A surface crowded with carboxylates is hard to bind, because each charged group that loses its water needs a polar partner in return. The target here, an esterase from Pseudomonadota, presents such a site: largely helical, rich in aspartate and glutamate, and interspersed with alanine, valine and leucine. The binder is a nanobody of 113 residues. All structures below are computer models of the complex, and all outcomes are predictions drawn from them rather than measurements.

Target sequence: MTNTILYIHGLNSSPASTKASQLIAAMTDRGLQNQLRVPALHHHPRQAIAQLEALIAELGRPTLVGSSLGGYYATHLAERHGLKALLINPAVLPHELFDGYLGTQTNHYSGETWELTEDHVAALAELAVEPPADPARYQVWLQTGDETLDYRRAQAYYRHCALRIEAGGDHGFQGFAERLPMLFAFAGIASVS

Starting nanobody: DVQLQASGGGSVQAGGSLRLSCVASQNNILSIVLGWYRQVPGSQRERVALIYRSKAVYAGSVEGRFTISRDNAKNSIYLQMNNLKPEDSAVYYCRALSGEFYWGQGTQVTVSS

Modelled complex:
Amino acid sequence: MTNTILYIHGLNSSPASTKASQLIAAMTDRGLQNQLRVPALHHHPRQAIAQLEALIAELGRPTLVGSSLGGYYATHLAERHGLKALLINPAVLPHELFDGYLGTQTNHYSGETWELTEDHVAALAELAVEPPADPARYQVWLQTGDETLDYRRAQAYYRHCALRIEAGGDHGFQGFAERLPMLFAFAGIASVS
Amino acid sequence: DVQLQASGGGSVQAGGSLRLSCVASQNNILSIVLGWYRQVPGSQRERVALIYRSKAVYAGSVEGRFTISRDNAKNSIYLQMNNLKPEDSAVYYCRALSGEFYWGQGTQVTVSS
Repeated sequence: MTNTILYIHGLNSSPASTKASQLIAAMTDRGLQNQLRVPALHHHPRQAIAQLEALIAELGRPTLVGSSLGGYYATHLAERHGLKALLINPAVLPHELFDGYLGTQTNHYSGETWELTEDHVAALAELAVEPPADPARYQVWLQTGDETLDYRRAQAYYRHCALRIEAGGDHGFQGFAERLPMLFAFAGIASVS
Repeated sequence: DVQLQASGGGSVQAGGSLRLSCVASQNNILSIVLGWYRQVPGSQRERVALIYRSKAVYAGSVEGRFTISRDNAKNSIYLQMNNLKPEDSAVYYCRALSGEFYWGQGTQVTVSS
């Protein structure tokens, strides 16, 4: 059985983001690039979930690694498929945040514009799950300096899971590359060398 | 905190109609997500419908037969259930997503053949 990672990026992000690039580089340096998938997700939640479901079916039982909105998606999918998930500054009930941002959005990497609609927010709400039924499946990494999301929301929601809360930092999760050995250990990826 | 009070359940023959109501304690329900879920004994609760602002989403098994609506002045949502089938028999719950998950008390719907 080959252990795999499915990385799930956040809203208006891409596989070219700093964290995704650091993870790709680390896996490539180990010759393990075939054990990592980093899809570019559609902005609409139903299409993004459909992409992720197809990859889960292909990979079997990947470990999910989700950042921000990708952490919300990872939680939904982990509960649906009984998968392990590592969450980095995850969003909790993001439909509430998006209510204030209805309208034109721009992807930070492609420059593509798109419309955030009431349907997007309703689709996000469809994915909401109760706090995790099996908290042992999760690691949750939070930085208190997160300027985008109030870390206390995730702290409360994931309170029974393994929480790693670091003072300071930001939404991007400062020092992510230095934390990769812990991520690899969680995912069962060979981390020695 | 959001408190939810559901009502309108009952017994009806197949092909009949019922209307469920749910009153929320929170003013200005426009920005929160409200919905109806149902549960048959021995199963998990399943989503029936939800509403956010003007957008409603339905489970495939009820689409075309059920309509969720809201009355913001009364802080209420409704579920109009038409052409009821025996498989629609369940305890129906309303739910609010407002900072946390809030559930109303269930109301029984029983559809006889």

Residues are numbered sequentially along each chain, not by an antibody convention. Every swap is made in the nanobody, and each variant is compared with the template, the best design up to that point.

The first variant has glutamine in place of Tyr52, and it ranks far lower. In the template this CDR2 tyrosine hydrogen-bonds to the target's Asp99 and lies against its Glu118 and Val121. Glutamine can also donate a hydrogen bond, but it lacks the broad ring, and no reliable binding mode emerges. Polarity alone seems insufficient here.

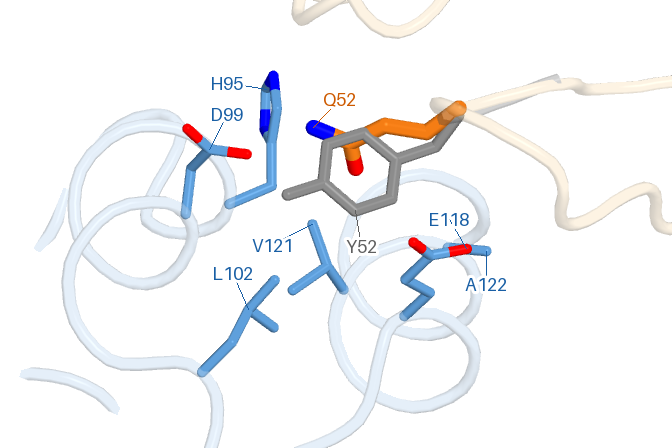
Glutamine in place of Tyr52, overlaid on the template's pose near the target's Asp99, Glu118 and Val121, with the old side chain gray, the new one orange and target residues blue. Each close-up shows one of several predicted models, with close polar atoms joined by dashes; the text follows the consensus of the predictions, so the two can differ.

Threonine in place of Leu97, in CDR3, is strongly disfavored by the calculation. Leucine covers the target's His95 and Ala125, whereas the shorter threonine touches His95 and Leu93 and leaves Ala125. The binder's Gly99 also loses its backbone hydrogen bond to the target's Arg153, suggesting that the leucine helps seat the loop.

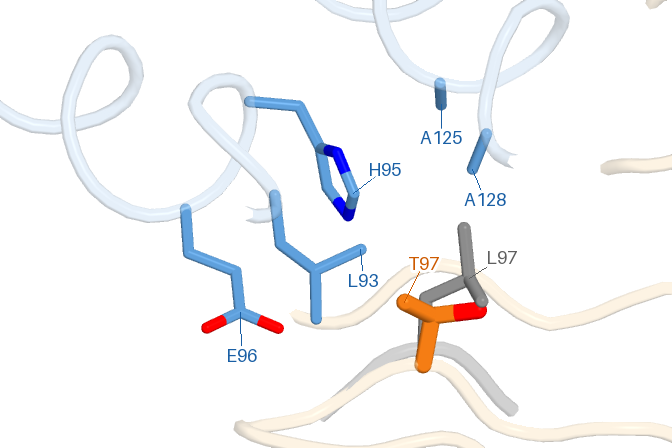
Threonine in place of Leu97, with the target's Leu93, His95 and Ala125.

With leucine in place of Phe101, predicted binding is reduced. The CDR3 ring spans the target's Leu93, Ala128, Val129 and Glu130, and leucine retains only Val129 and Glu130. The binder's Leu97 picks up Ala128, but this apparently does not make up for the lost coverage.

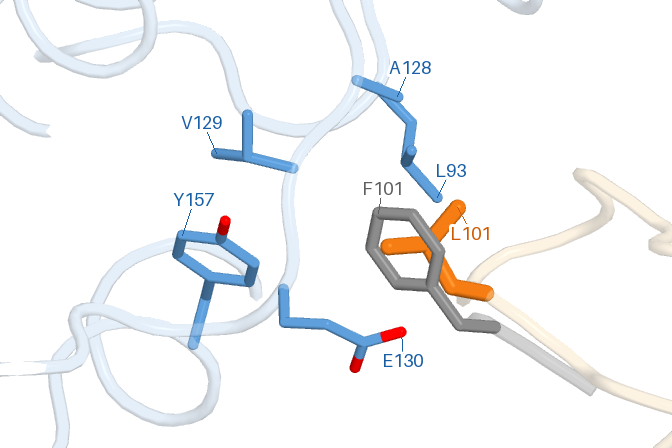
Leucine in place of Phe101, with the target's Leu93, Ala128, Val129 and Glu130.

The next variant combines valine in place of Lys55 with isoleucine in place of Phe101, and it ranks higher. In CDR2, valine gives up the lysine's salt bridge to the target's Asp119 and its contact with Ala122, but still rests against Glu118 and Asp119. Isoleucine touches the target's Val129 and Glu130 and, unlike leucine, keeps Leu93, while the binder's Leu97 again takes over Ala128. Its branching may suit this patch better than leucine's, though neither swap can be credited alone. Both enter the template.

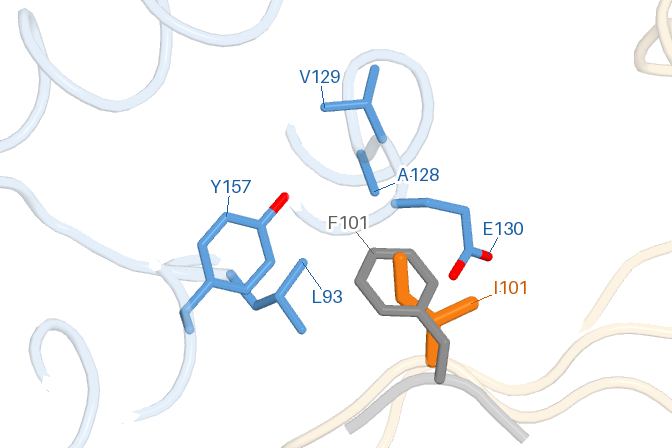
Isoleucine in place of Phe101, with the target's Leu93, Ala128, Val129 and Glu130.

Lysine in place of Arg53 is predicted to be neutral. Either CDR2 side chain forms a salt bridge with the target's Asp99 and lies against Glu118, although the binder's Tyr52 packs less closely on Asp99 in the variant. The shared positive charge appears to be what counts. The template keeps arginine.

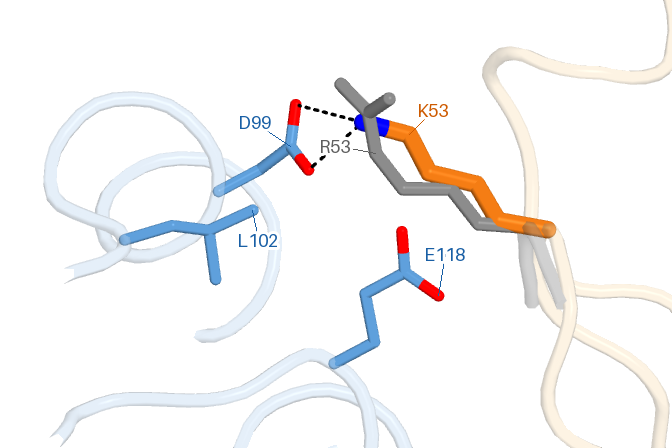
Lysine in place of Arg53, with the target's Asp99, Leu102 and Glu118.

Tryptophan in place of Val57 sharply reduces predicted binding. This CDR2 valine only grazes the target's Arg46, Ala122 and Glu126, yet with tryptophan the model finds no convincing placement for the nanobody. A light contact need not mean spare room, and the indole is probably too large.

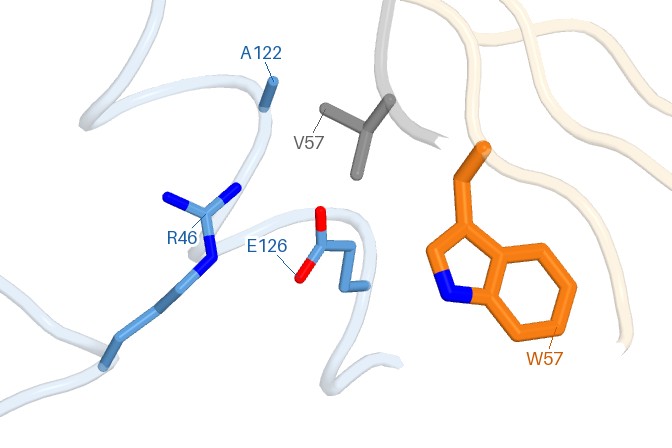
Tryptophan in place of Val57, with the target's Arg46, Ala122 and Glu126.

A variant with isoleucine in place of Val33, in CDR1, ranks lower. Valine sits on the target's Ala125, and isoleucine extends the contact to His95. Meanwhile the binder's Tyr52 loses its packing against the target's Asp99, so the added carbon may disturb a close fit.

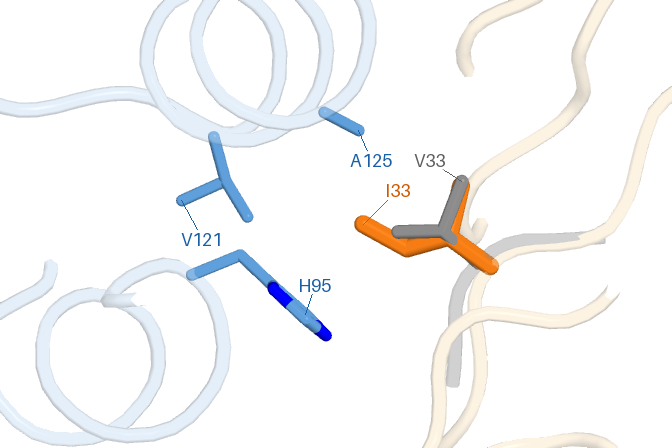
Isoleucine in place of Val33, with the target's His95, Val121 and Ala125.

Glutamate in place of Leu97 is predicted to be highly deleterious. The leucine now covers the target's His95, Ala125 and Ala128, and its replacement yields no trustworthy complex. Burying a carboxylate against alanines, on an already acidic surface, is likely to be costly. Like threonine, it points to a need for nonpolar bulk.

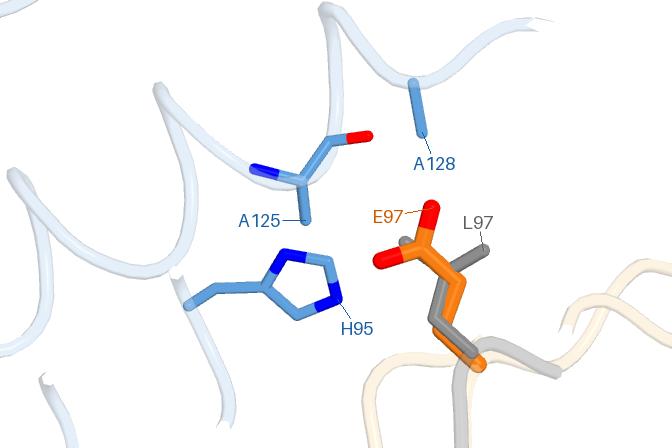
Glutamate in place of Leu97, with the target's His95, Ala125 and Ala128.

The calculation favors histidine in place of Gly99. This CDR3 glycine hydrogen-bonds through its backbone to the target's Glu96 and Arg153. Histidine preserves those bonds and lays its ring against Arg153, plausibly adding contact surface without disrupting the loop. His99 joins the template.

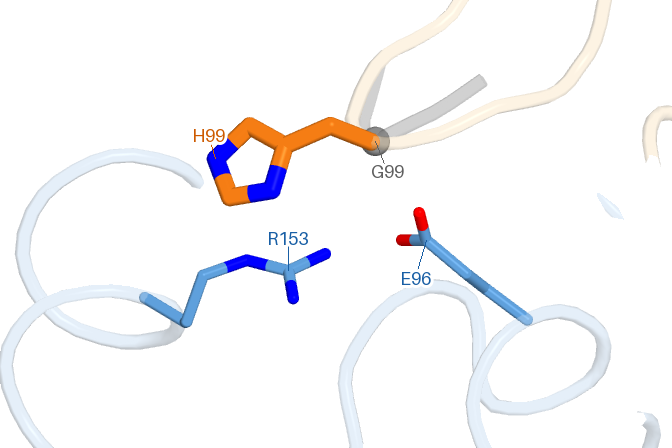
Histidine in place of Gly99, with the target's Glu96 and Arg153.

Tyrosine in place of Val33, together with arginine in place of Ser98, ranks much lower. The valine rests on the target's Ala125, while the CDR3 serine brushes its Leu93, His95 and Glu96. With both enlarged, no dependable pose is found. Crowding at position 33 would agree with the isoleucine result, but either swap could be responsible.

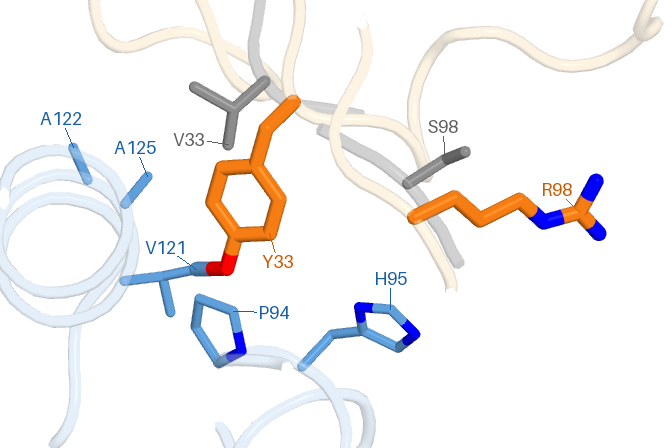
The variant with tyrosine in place of Val33 and arginine in place of Ser98, near the target's His95, Val121 and Ala125.

Predicted binding falls steeply with leucine in place of Arg53. The salt bridge to the target's Asp99 and the contact with Leu102 disappear, leaving only Glu118, and the binder's Val55 lifts away from the target's Asp119 and Ala122. New contacts from the binder's Arg95 and Ile101 do not compensate. Since lysine is tolerated, the missing charge is the likely cause.

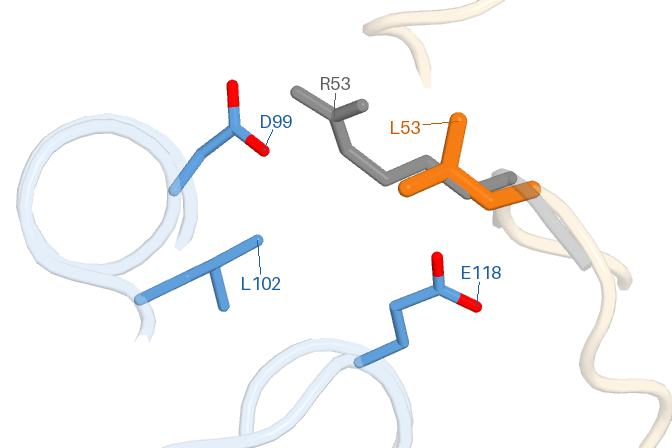
Leucine in place of Arg53, with the target's Asp99, Leu102 and Glu118.

Methionine in place of Ser54, paired with lysine in place of Arg95, is heavily disfavored. The CDR2 serine hydrogen-bonds to the target's Glu118 through both backbone and hydroxyl, and methionine keeps only the backbone bond. In CDR3, arginine skims the target's Ala125 and Ala128, and lysine only Ala128. The binder's Val55 also loses the target's Ala122. The missing hydroxyl is a reasonable suspect, although the swaps are not tested separately.

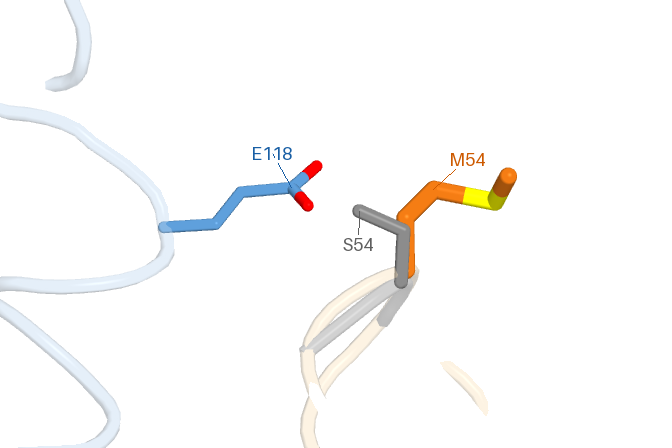
Methionine in place of Ser54, with the target's Glu118.

Lysine in place of Ser31 and leucine in place of Ile101 are together predicted to be deleterious. The CDR1 serine has no lasting contact, and lysine reaches the target's Asp99. Leucine, however, leaves the target's Leu93 and Glu130 and merely brushes Pro131. The binder's Arg47 gains a hydrogen bond to the backbone of the target's Glu126, but CDR3 loosens: Leu97 loses the target's His95 and Ala128, and His99 its backbone bond to Arg153. This echoes the earlier leucine at 101, though the lysine may contribute.

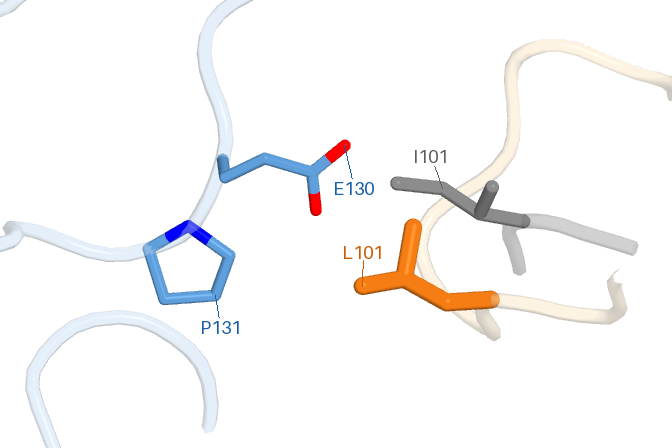
Leucine in place of Ile101, with the template overlaid on the variant's pose beside the target's Glu130 and Pro131.

With tyrosine in place of Leu30, predicted binding is improved. This CDR1 leucine makes no persistent contact, and tyrosine only just reaches the target's Glu118. So faint a touch does not readily explain the gain. Tyr30 is carried forward.

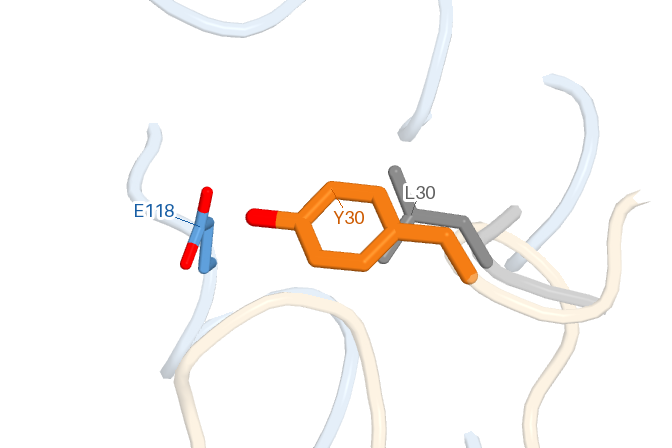
Tyrosine in place of Leu30, with the target's Glu118.

Glutamine in place of Ser98 leaves predicted binding essentially unchanged. The serine's backbone hydrogen bond to the target's His95 gives way to glancing contacts with Leu93, His95 and Glu96, while the binder's Arg47 gains a salt bridge to the target's Glu126. These changes may offset each other, and serine stays.

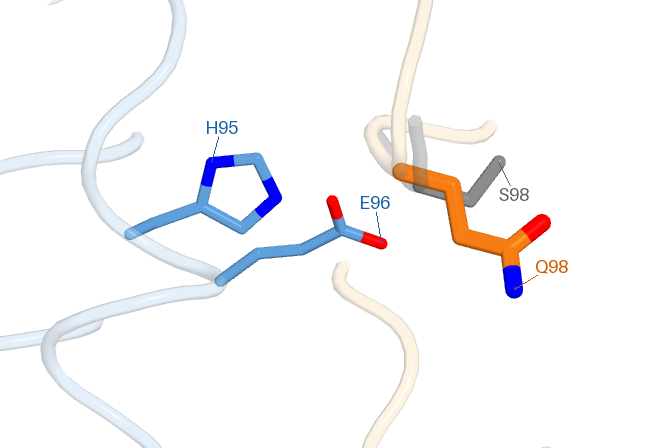
Glutamine in place of Ser98, with the target's His95 and Glu96.

Leucine in place of Tyr52 ranks far below the template. It cannot reproduce the tyrosine's hydrogen bond to the target's Asp99, nor offer a flat ring to Glu118 and Val121, and the modeled pose is unreliable. With polar glutamine and nonpolar leucine both disfavored, the position seems to need tyrosine's combination of ring and hydroxyl.

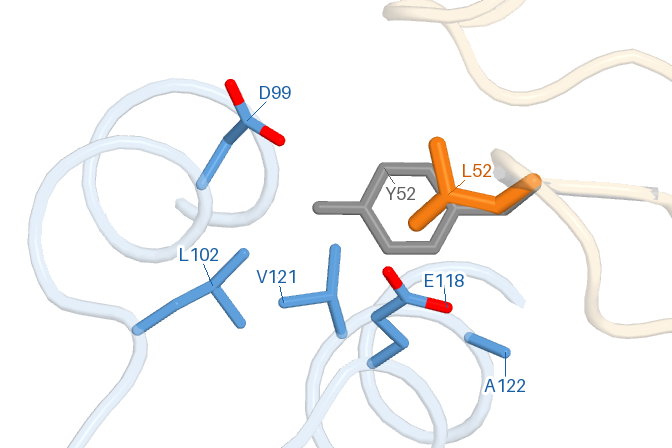
Leucine in place of Tyr52, overlaid on the template's pose near the target's Asp99, Glu118 and Val121.

Isoleucine in place of Val33, made on the current template, is again disfavored. Both side chains touch only the target's Ala125, so the contacts do not account for the difference. The repeated result nevertheless suggests little tolerance for anything larger than valine.

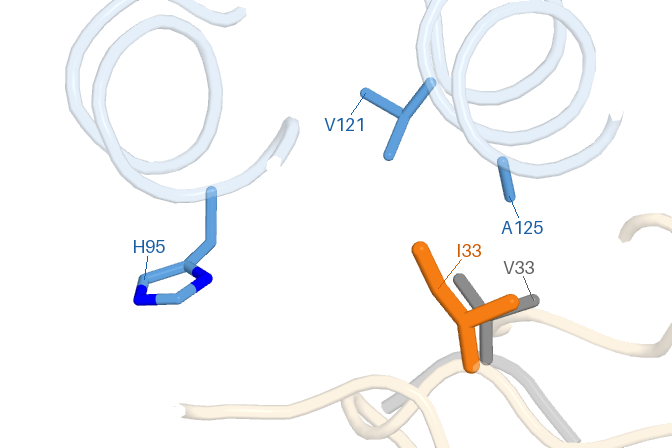
Isoleucine in place of Val33 on the current template, with the target's His95, Val121 and Ala125.

The best design overall carries Tyr30, Val55, His99 and Ile101. It ranks far higher than the starting nanobody, and its interface is modeled with confidence.

Final nanobody: DVQLQASGGGSVQAGGSLRLSCVASQNNIYSIVLGWYRQVPGSQRERVALIYRSVAVYAGSVEGRFTISRDNAKNSIYLQMNNLKPEDSAVYYCRALSHEIYWGQGTQVTVSS

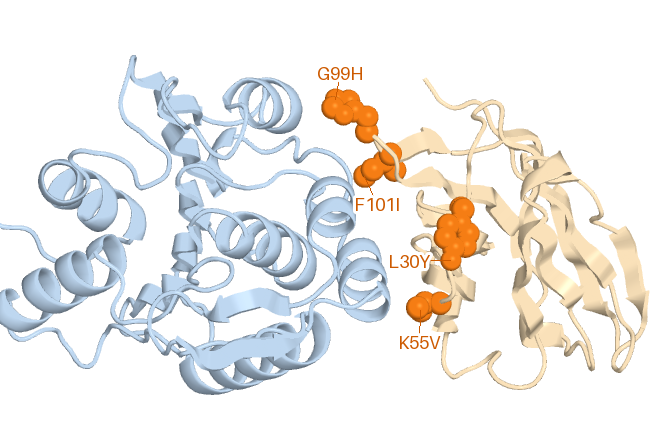
The final complex, with the target pale blue, the nanobody pale orange and the side chains that differ from the start as orange spheres.

Against this esterase, the predictions favor a CDR2 that answers the target's Asp99 and Glu118: tyrosine at 52, a positive charge at 53 and, less certainly, serine at 54. In CDR3 they favor leucine at 97 over the target's His95, Ala125 and Ala128, histidine at 99 against Arg153, and a nonpolar side chain at 101 that reaches Leu93. Isoleucine serves there, with the caveat that it was tested only with valine at 55. Tyrosine at 30 is also favored, for unclear reasons, whereas the salt bridge from position 55 appears dispensable and position 98 accepts serine or glutamine.

The calculations weigh against enlarging the binder's Val33, placing a bulky ring at 57, making position 97 polar or acidic, using leucine at 101, and removing either the tyrosine at 52 or the charge at 53.